The target is an HPt domain-containing protein from Candida/Metschnikowiaceae.

Target sequence: MSQEQKEKLEKSGLVEWSVFSELVAMDEDEEEFSKGLCQTFVNQFKETAQEIDDNLKSKNLEKLSSLGHYLKGSAAALGLKSISTQCERIQNYGHRVNFDNFKPEKDVDEETDEFWITLIQDAVNKAKSGFEESKAALDEYFEDEL

Starting antibody Fv, with VH and VL each numbered sequentially: VH: QVQLVQSGAEVKKPGSSVKVSCKASGYTFSIFQIHWVRQAPGQGLEWIGYISLLFDDIEYNQKFKDKATITADESTNTAYMELSSLRSEDTAVYYCARTLLGVEYWGQGTLVTVSS VL: DIQMTQSPSTLSASVGDRVTITCSASSSGVLFHWYQQKPGKAPKLLIYTASKLASGVPARFSGSGSGTEFTLTISSLQPDDFATYYCHQVYFDQRTFGQGTKVEVK

A model of the two together, with the target as the first chain:
């Protein structure tokens, strides 16, 4: 990738450059290593997001926590903080922990699973928005549709 | 040239401890999770736990919570697993592996033999 | 605790055979993988996320399944494929291997 493309992605603020640049450095050892990891993440996010939506319908908090935990790690490893931050919320809310004291727009009884589902839905919506924005920047950086 | 090189075989007496090292090369240590897996002679694989430097996160298989201690030294790109209160049932080959999004690299394994 | 049960435990096969190994989990996990292991060697990731081939894995390997039931298929067994195969599930922060399936020469 050109120095111009690198600087554009770095200045976007969509990736934590200290993390992402180390993936790019691995391309010296394995051809298209960084692109391959990003492609894997894009595919995995789409599939896992569908599984999250299904478990929101069935209100399976424990499964939602596990799915959030998984995506949090994957996104963070690529430096995709806007996504990993929201996945951390999914993980904690699925364990019924309001670690960030987030207040839903609806007034929902905190002693119900509906409260936690409401908080997870907010995090999922924001993760999907972060994903769209991050994917667009990565598509431009790699000059390819991921 | 991605390598995980583990420390050599160990022979230990029951009740003692052992510390196995796993040195990473070729890749930045902090991005990958480092997992520990054991295989007793003629047996299957058992997951022991992992460390993630990105999250400062360490998790253990419930079976190994009071047996294993996983640490890492980022300055030397080395992960460690210490086993305490060794018993003959702890005789196994111990592997480290690093993983990220479907990419995995495994160490060569370290045989730990516990006998009197 | 999650339990993973593979079937069969041992399978005798010839070069060219279609080989099918199944894995049943006591609970649905987040991720599911297949590993190949040859004697004296570390395990090798074969299939990740149920159906995706790891880098360098021949196309004769395929994986399928979801929830608690998963299948590894080798479409035409080759001499290099005689090995032990393990399923592996990630559930939350826990990981569990199946007991293994040894594929040996008939």
């Amino acid at each position: 990738m050109s120095q111009e493309q690198k600087e554009k992605l770095e200045k976007s603020g969509l990736v934590e450059w200290s993390v992402f640049s180390e993936l790019v450095a691995m391309d010296e050892d394995e051809e298209e290593f960084s692109k391959g990891l990003c492609q894997t993440f894009v595919n995995q996010f789409k599939e896992t997001a569908q599984e999250i939506d299904d478990n929101l319908k069935s209100k399976n908090l424990e499964k939602l926590s596990s799915l959030g935990h998984y995506l949090k790690g994957s996104a963070a490893a690529l430096g995709l903080k806007s996504i990993s931050t929201q996945c951390e919320r999914i993980q904690n809310y699925g364990h019924r922990v309001n670690f960030d004291n987030f207040k839903p727009e609806k007034d929902v009884d905190e002693e119900t699973d509906e409260f936690w589902i409401t908080l997870i839905q907010d995090a999922v919506n924001k993760a999907k928005s972060g994903f769209e924005e991050s994917k667009a920047a990565l598509d431009e950086y790699f000059e390819d549709e991921l | 040239q991605v390598q995980l090189v583990q420390s050599g075989a160990e022979v230990k007496k029951p009740g003692s401890s052992v510390k196995v090292s796993c040195k990473a090369s070729g890749y930045t240590f902090s991005i990958f999770q480092i997992h520990w897996v054991r295989q007793a002679p003629g047996q299957g694989l058992e997951w022991i736990g992992y460390i993630s430097l990105l999250f400062d996160d360490i998790e253990y298989n419930q079976k190994f919570k009071d047996k294993a201690t996983i640490t890492a030294d980022e300055s030397t790109n080395t992960a460690y697993m210490e086993l305490s209160s060794l018993r003959s049932e702890d005789t196994a080959v111990y592997y480290c592996a690093r993983t990220l999004l479907g990419v995995e690299y495994w160490g060569q394994g370290t045989l730990v033999t516990v006998s009197s | 605790d999650i339990q993973m049960t593979q079937s069969p435990s041992t399978l005798s096969a010839s070069v060219g055979d279609r080989v099918t190994i199944t894995c049943s989990a006591s609970s649905s996990g987040v991720l599911f993988h297949w590993y190949q292991q040859k004697p004296g060697k570390a395990p090798k990731l074969l299939i990740y996320t149920a159906s995706k081939l790891a880098s360098g894995v021949p196309a004769r390997f395929s994986g399928s399944g979801s929830g608690t039931e998963f299948t590894l298929t080798i479409s035409s067994l080759q001499p290099d494929d005689f090995a032990t195969y393990y399923c592996h599930q990630v559930y939350f922060d826990q990981r569990t291997f199946g007991q293994g399936t040894k594929v040996e020469v008939k």

Every structure and outcome described here is a prediction, and none comes from a measurement.

## Mutant 1

With VH F to L at position 55, VL V to S at position 30 and VL F to E at position 92, the antibody is predicted to bind better than the starting design. VH L55 only grazes target G73 and A76, VL S30 gives up packing against target S66, L67 and Y70, and VL E92 retains only target S66. These sparser contacts do not explain the gain. This mutant becomes the running best.

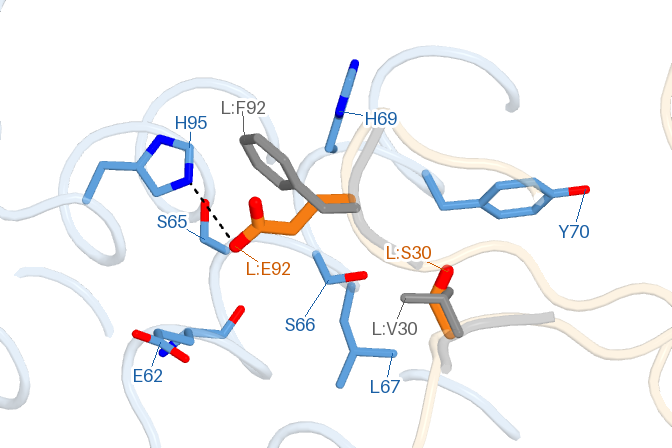
VL F to E at position 92 and V to S at position 30 near target S66, Y70 and H95, with old side chains gray, new ones orange and target residues blue. Each close-up shows one of several predicted models, with close polar atoms joined by dashes; a bond that most other predictions lack is treated as absent in the text.

## Mutant 2

VL D to Y at position 93 is expected to give a stronger binder. The aspartate in CDR-L3 hardly reaches target H69, whereas tyrosine rests against it, suggesting that a larger, uncharged side chain suits this spot. The mutation is kept.

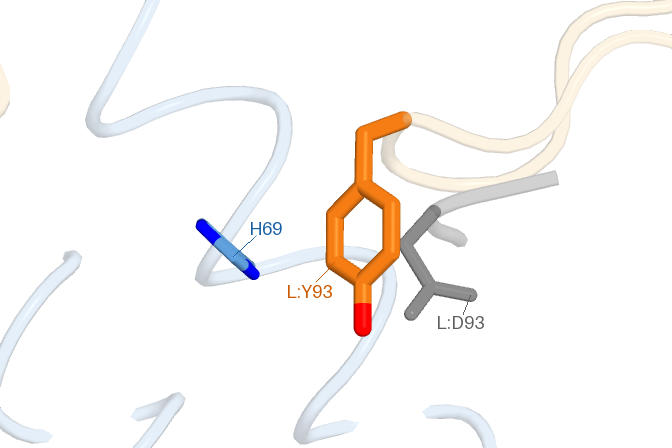
VL D to Y at position 93 beside target H69, with the old binder overlaid on the new pose.

## Mutant 3

Combining VH I to Y at position 31, Y to F at position 50 and L to S at position 101 with VL L to S at position 31 is predicted to make binding far worse. No reliable pose emerges. VH L101 normally sits among target L37, T40, F41, S74 and L78, a largely hydrophobic patch that serine probably cannot fill, though the other mutations may also hurt. None is kept.

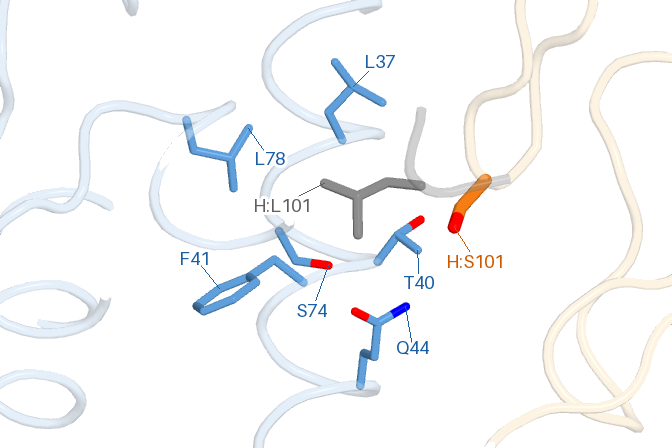
VH L to S at position 101, overlaid on the earlier pose near target L37, F41 and L78.

## Mutant 4

VH F to L at position 32 and L to F at position 54 yield what is expected to be a weaker binder. VH L32 loses target F33, while VH F54 exchanges target A77 for E16 and V19. The pose shifts, pulling VH I31 off target L23 and A77 and breaking the hydrogen bond from VH D57 to target H69. Either mutation could be responsible, and both are dropped.

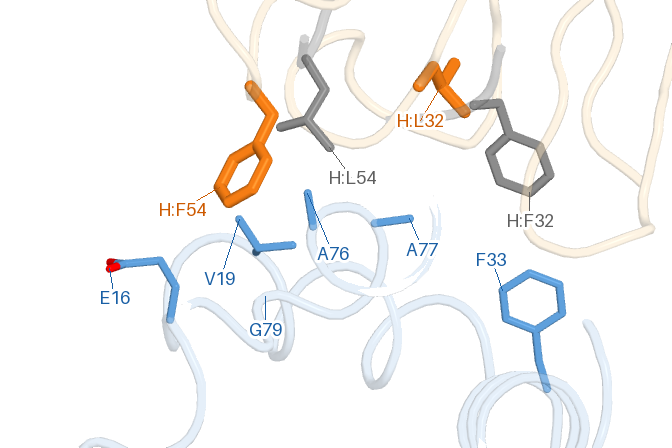
VH L to F at position 54 and F to L at position 32, with target E16, V19, F33 and A76.

## Mutant 5

With VL L to I at position 31 alone, the antibody is predicted to bind worse. Both isomers lie against target Y70, so the local contact offers no explanation. Elsewhere, VH I31 leaves target A77 and VL S28 loses its backbone hydrogen bond to target K63. Leucine stays.

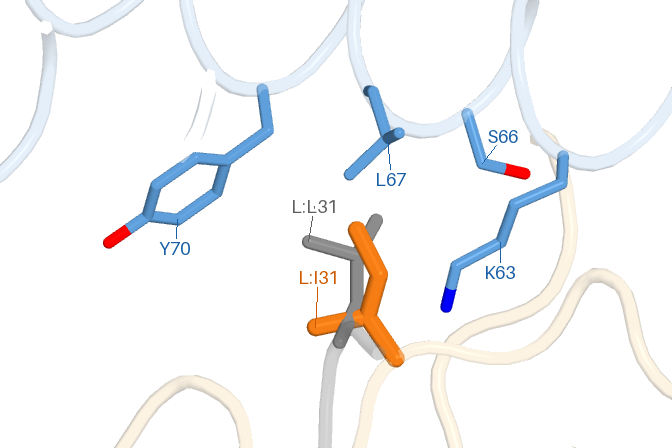
VL L to I at position 31 near target L67 and Y70, with the old binder overlaid on the new pose.

## Mutant 6

VL K to T at position 52 is predicted to leave binding about the same. The lysine in CDR-L2 touches target N43, while threonine finds no lasting partner, so that contact seems to matter little. The running best is unchanged.

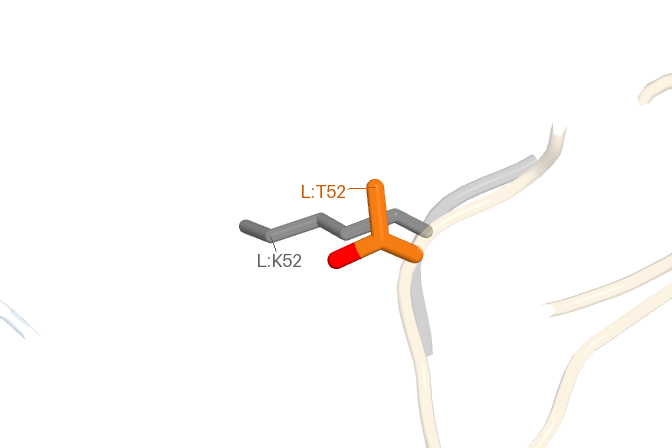
VL K to T at position 52, with the old binder overlaid on the new pose and no target residue near enough to draw.

## Mutant 7

The mutant with VH S to F at position 52 and G to D at position 102 is expected to be a stronger binder. Neither old residue engages the target consistently. Now VH F52 covers target G73, whose lack of a side chain plausibly leaves room for a ring, and VH D102 hydrogen-bonds to target T40. VH L55 also settles against target K72 and A76, although VH I31 and L54 lose some packing. The credit cannot be divided, and both mutations join the running best.

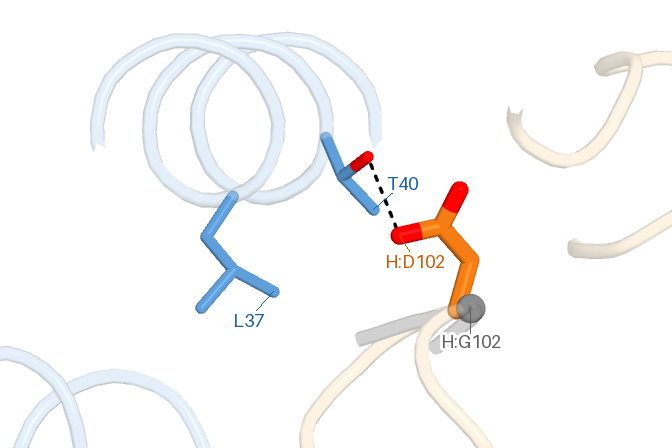
VH G to D at position 102 beside target L37 and T40.

## Mutant 8

With VH L to S at position 54, L to E at position 100 and L to D at position 101, plus VL Y to V at position 91, the antibody is predicted to bind far worse. It cannot be placed on the target with confidence. The leucines normally cover target L37, F41, A76, A77 and L78, and burying carboxylates against such nonpolar surface is probably costly. As in mutant 3, losing VH L101 is a suspect but is not isolated. The running best stands.

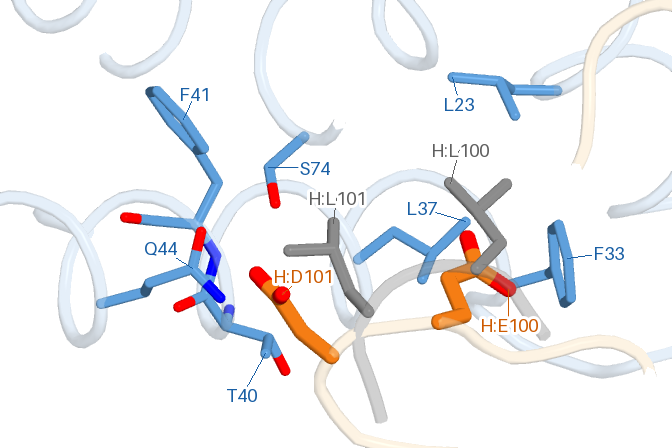
VH L to D at position 101 and L to E at position 100, overlaid on the earlier pose near target F33, L37 and F41.

## Mutant 9

VH D to E at position 57, together with VL G to V at position 29, A to I at position 54 and Y to G at position 91, gives a mutant predicted to bind better. VH E57 keeps the hydrogen bond to target H69, packs against that ring and forms a salt bridge with target K72. Glutamate's extra reach is a plausible cause, though untested alone.

VL V29 and I54 make no stable target contact, and VL G91 gives up packing against target K63. VL K52 trades a salt bridge with target E47 for a hydrogen bond to target T40. All four mutations are carried forward.

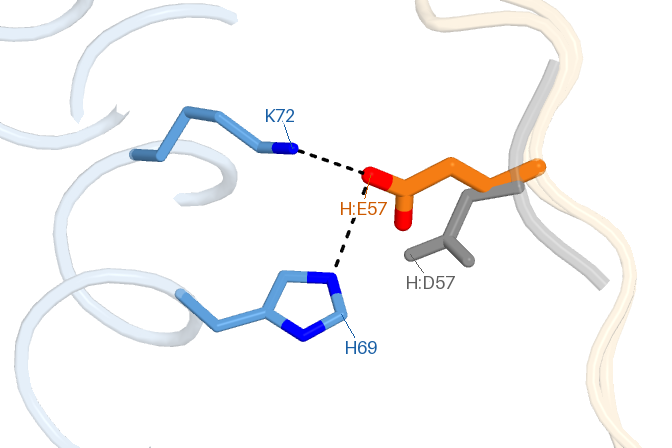
VH D to E at position 57 beside target H69 and K72.

## Mutant 10

VH I to G at position 31, VH Y to D at position 105 and VL Y to M at position 93 produce no clear change in predicted binding. Glycine gives up packing against target L23 and A77, and aspartate loses the hydrogen bond to target E30, while methionine fits more closely against target H69. Gains may offset losses, or these contacts may be minor. Nothing is kept.

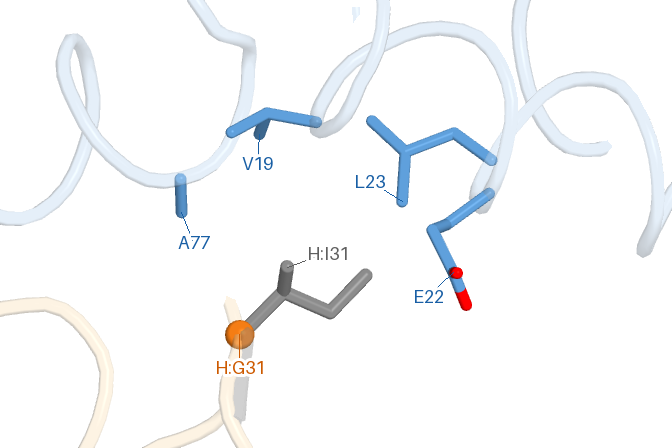
VH I to G at position 31 near target V19, E22, L23 and A77.

## Mutant 11

Pairing VH Y to D at position 105 with VL E to P at position 92 is expected to give a binder of similar strength. Contact with target E30 again disappears. Proline preserves packing against target S66 and H69 but lacks glutamate's hydrogen bonds to target S65, H69, Q91 and H95. New bonds from VL Y93 to target H69 and Q91 may compensate. The running best stays.

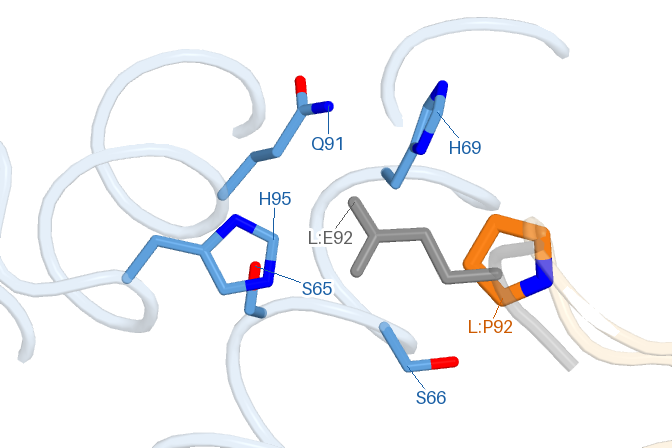
VL E to P at position 92 among target S65, S66, H69, Q91 and H95.

## Mutant 12

With VH T to D at position 28, VL S to N at position 28 and VL L to I at position 31, the antibody is predicted to bind about as well. VH D28 replaces a hydrogen bond to target E22 with a close approach of like charges, while both VL positions keep their contacts. A new hydrogen bond from VH Y27 to target D29 may balance the repulsion. The mutations are set aside.

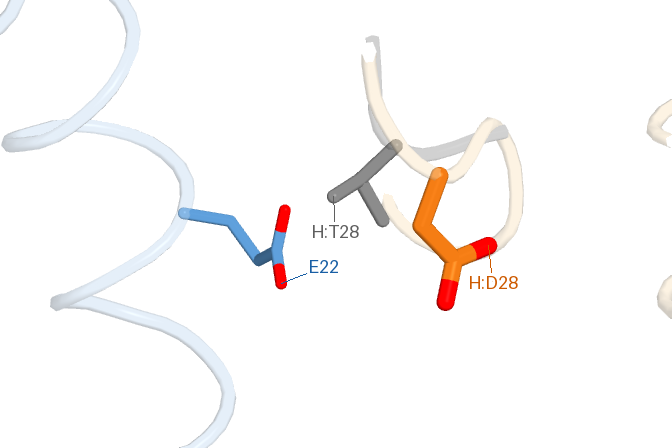
VH T to D at position 28 beside target E22.

## Mutant 13

VH I to L at position 31 and Y to N at position 105, with VL L to Y at position 31 and Y to W at position 93, leave predicted binding roughly level. VH L31 retains target L23, and VH N105 loses target E30. VL Y31 keeps target Y70 while adding target Q44, L67 and a hydrogen bond to T48, and VL W93 leans on target H95. The added contacts bring no evident net benefit, and none of the mutations is adopted.

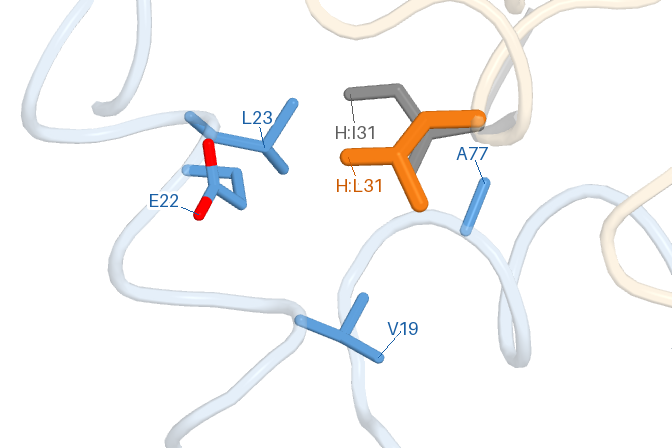
VH I to L at position 31 near target V19, E22, L23 and A77.

## Mutant 14

A mutant carrying VH L to A at position 100 and VL S to D at position 30, L to I at position 31 and F to V at position 32 is expected to be neither stronger nor weaker. Alanine only brushes target L37, so leucine's bulk seems dispensable in this combination. VL D30 gains a salt bridge with target K63 but sits near the like charge of target E51, serine's former partner. VL I31 stays on target Y70, and VL position 32 remains unengaged. The running best holds.

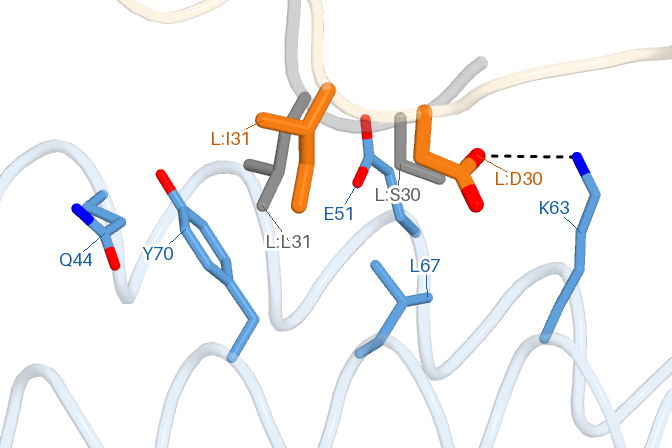
VL S to D at position 30 and L to I at position 31 near target E51, K63, L67 and Y70.

## Mutant 15

After VL V to E at position 90, predicted binding is much the same. Valine has no regular target partner, and glutamate only skims target S66 and Y70, apparently adding little. The mutation is not kept.

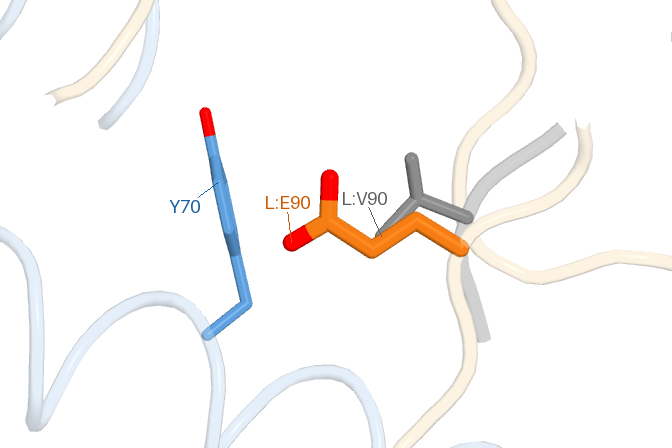
VL V to E at position 90 near target Y70.

## What the target wants

The best design overall is mutant 9, which also carries the mutations of mutants 1, 2 and 7. It is predicted to bind far better than the start, with a confidently modelled interface.

Final sequence: VH: QVQLVQSGAEVKKPGSSVKVSCKASGYTFSIFQIHWVRQAPGQGLEWIGYIFLLLDEIEYNQKFKDKATITADESTNTAYMELSSLRSEDTAVYYCARTLLDVEYWGQGTLVTVSS VL: DIQMTQSPSTLSASVGDRVTITCSASSSVSLFHWYQQKPGKAPKLLIYTASKLISGVPARFSGSGSGTEFTLTISSLQPDDFATYYCHQVGEYQRTFGQGTKVEVK

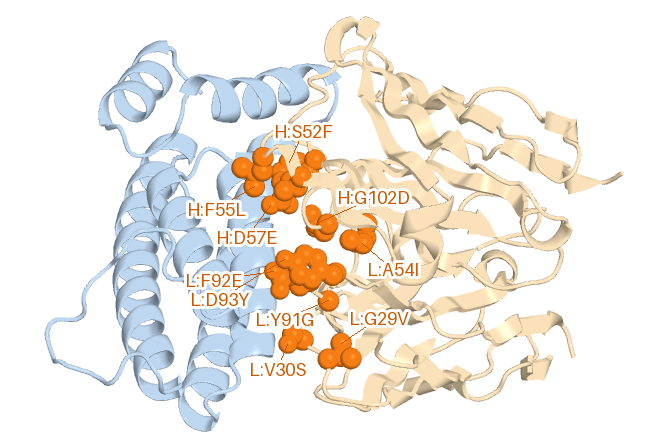
The final complex, with the target pale blue, the binder pale orange and side chains that differ from the start as orange spheres.

The predictions favor a hydrophobic center, with VH L101 against target L37 and F41, supported by VH L100 and V103. Beside it, VH F52, L54 and L55 cover the small target residues G73, A76 and A77, and VL L31 meets target Y70.

Around this center, the favored design places acidic side chains where they have partners: VH E57 at target H69 and K72, VH D102 at target T40, and VL E92 at target S65, H69, Q91 and H95. Each arrives with other mutations, so its own contribution is uncertain. Only tyrosine at VL position 93 improves predicted binding in isolation. VL position 52 tolerates threonine, and VH positions 31 and 105 and VL position 92 accept some changes in combination.

The predictions argue most strongly against combinations that put a polar or charged residue at VH position 101. They also disfavor pairing VH L32 with VH F54, and introducing isoleucine alone at VL position 31.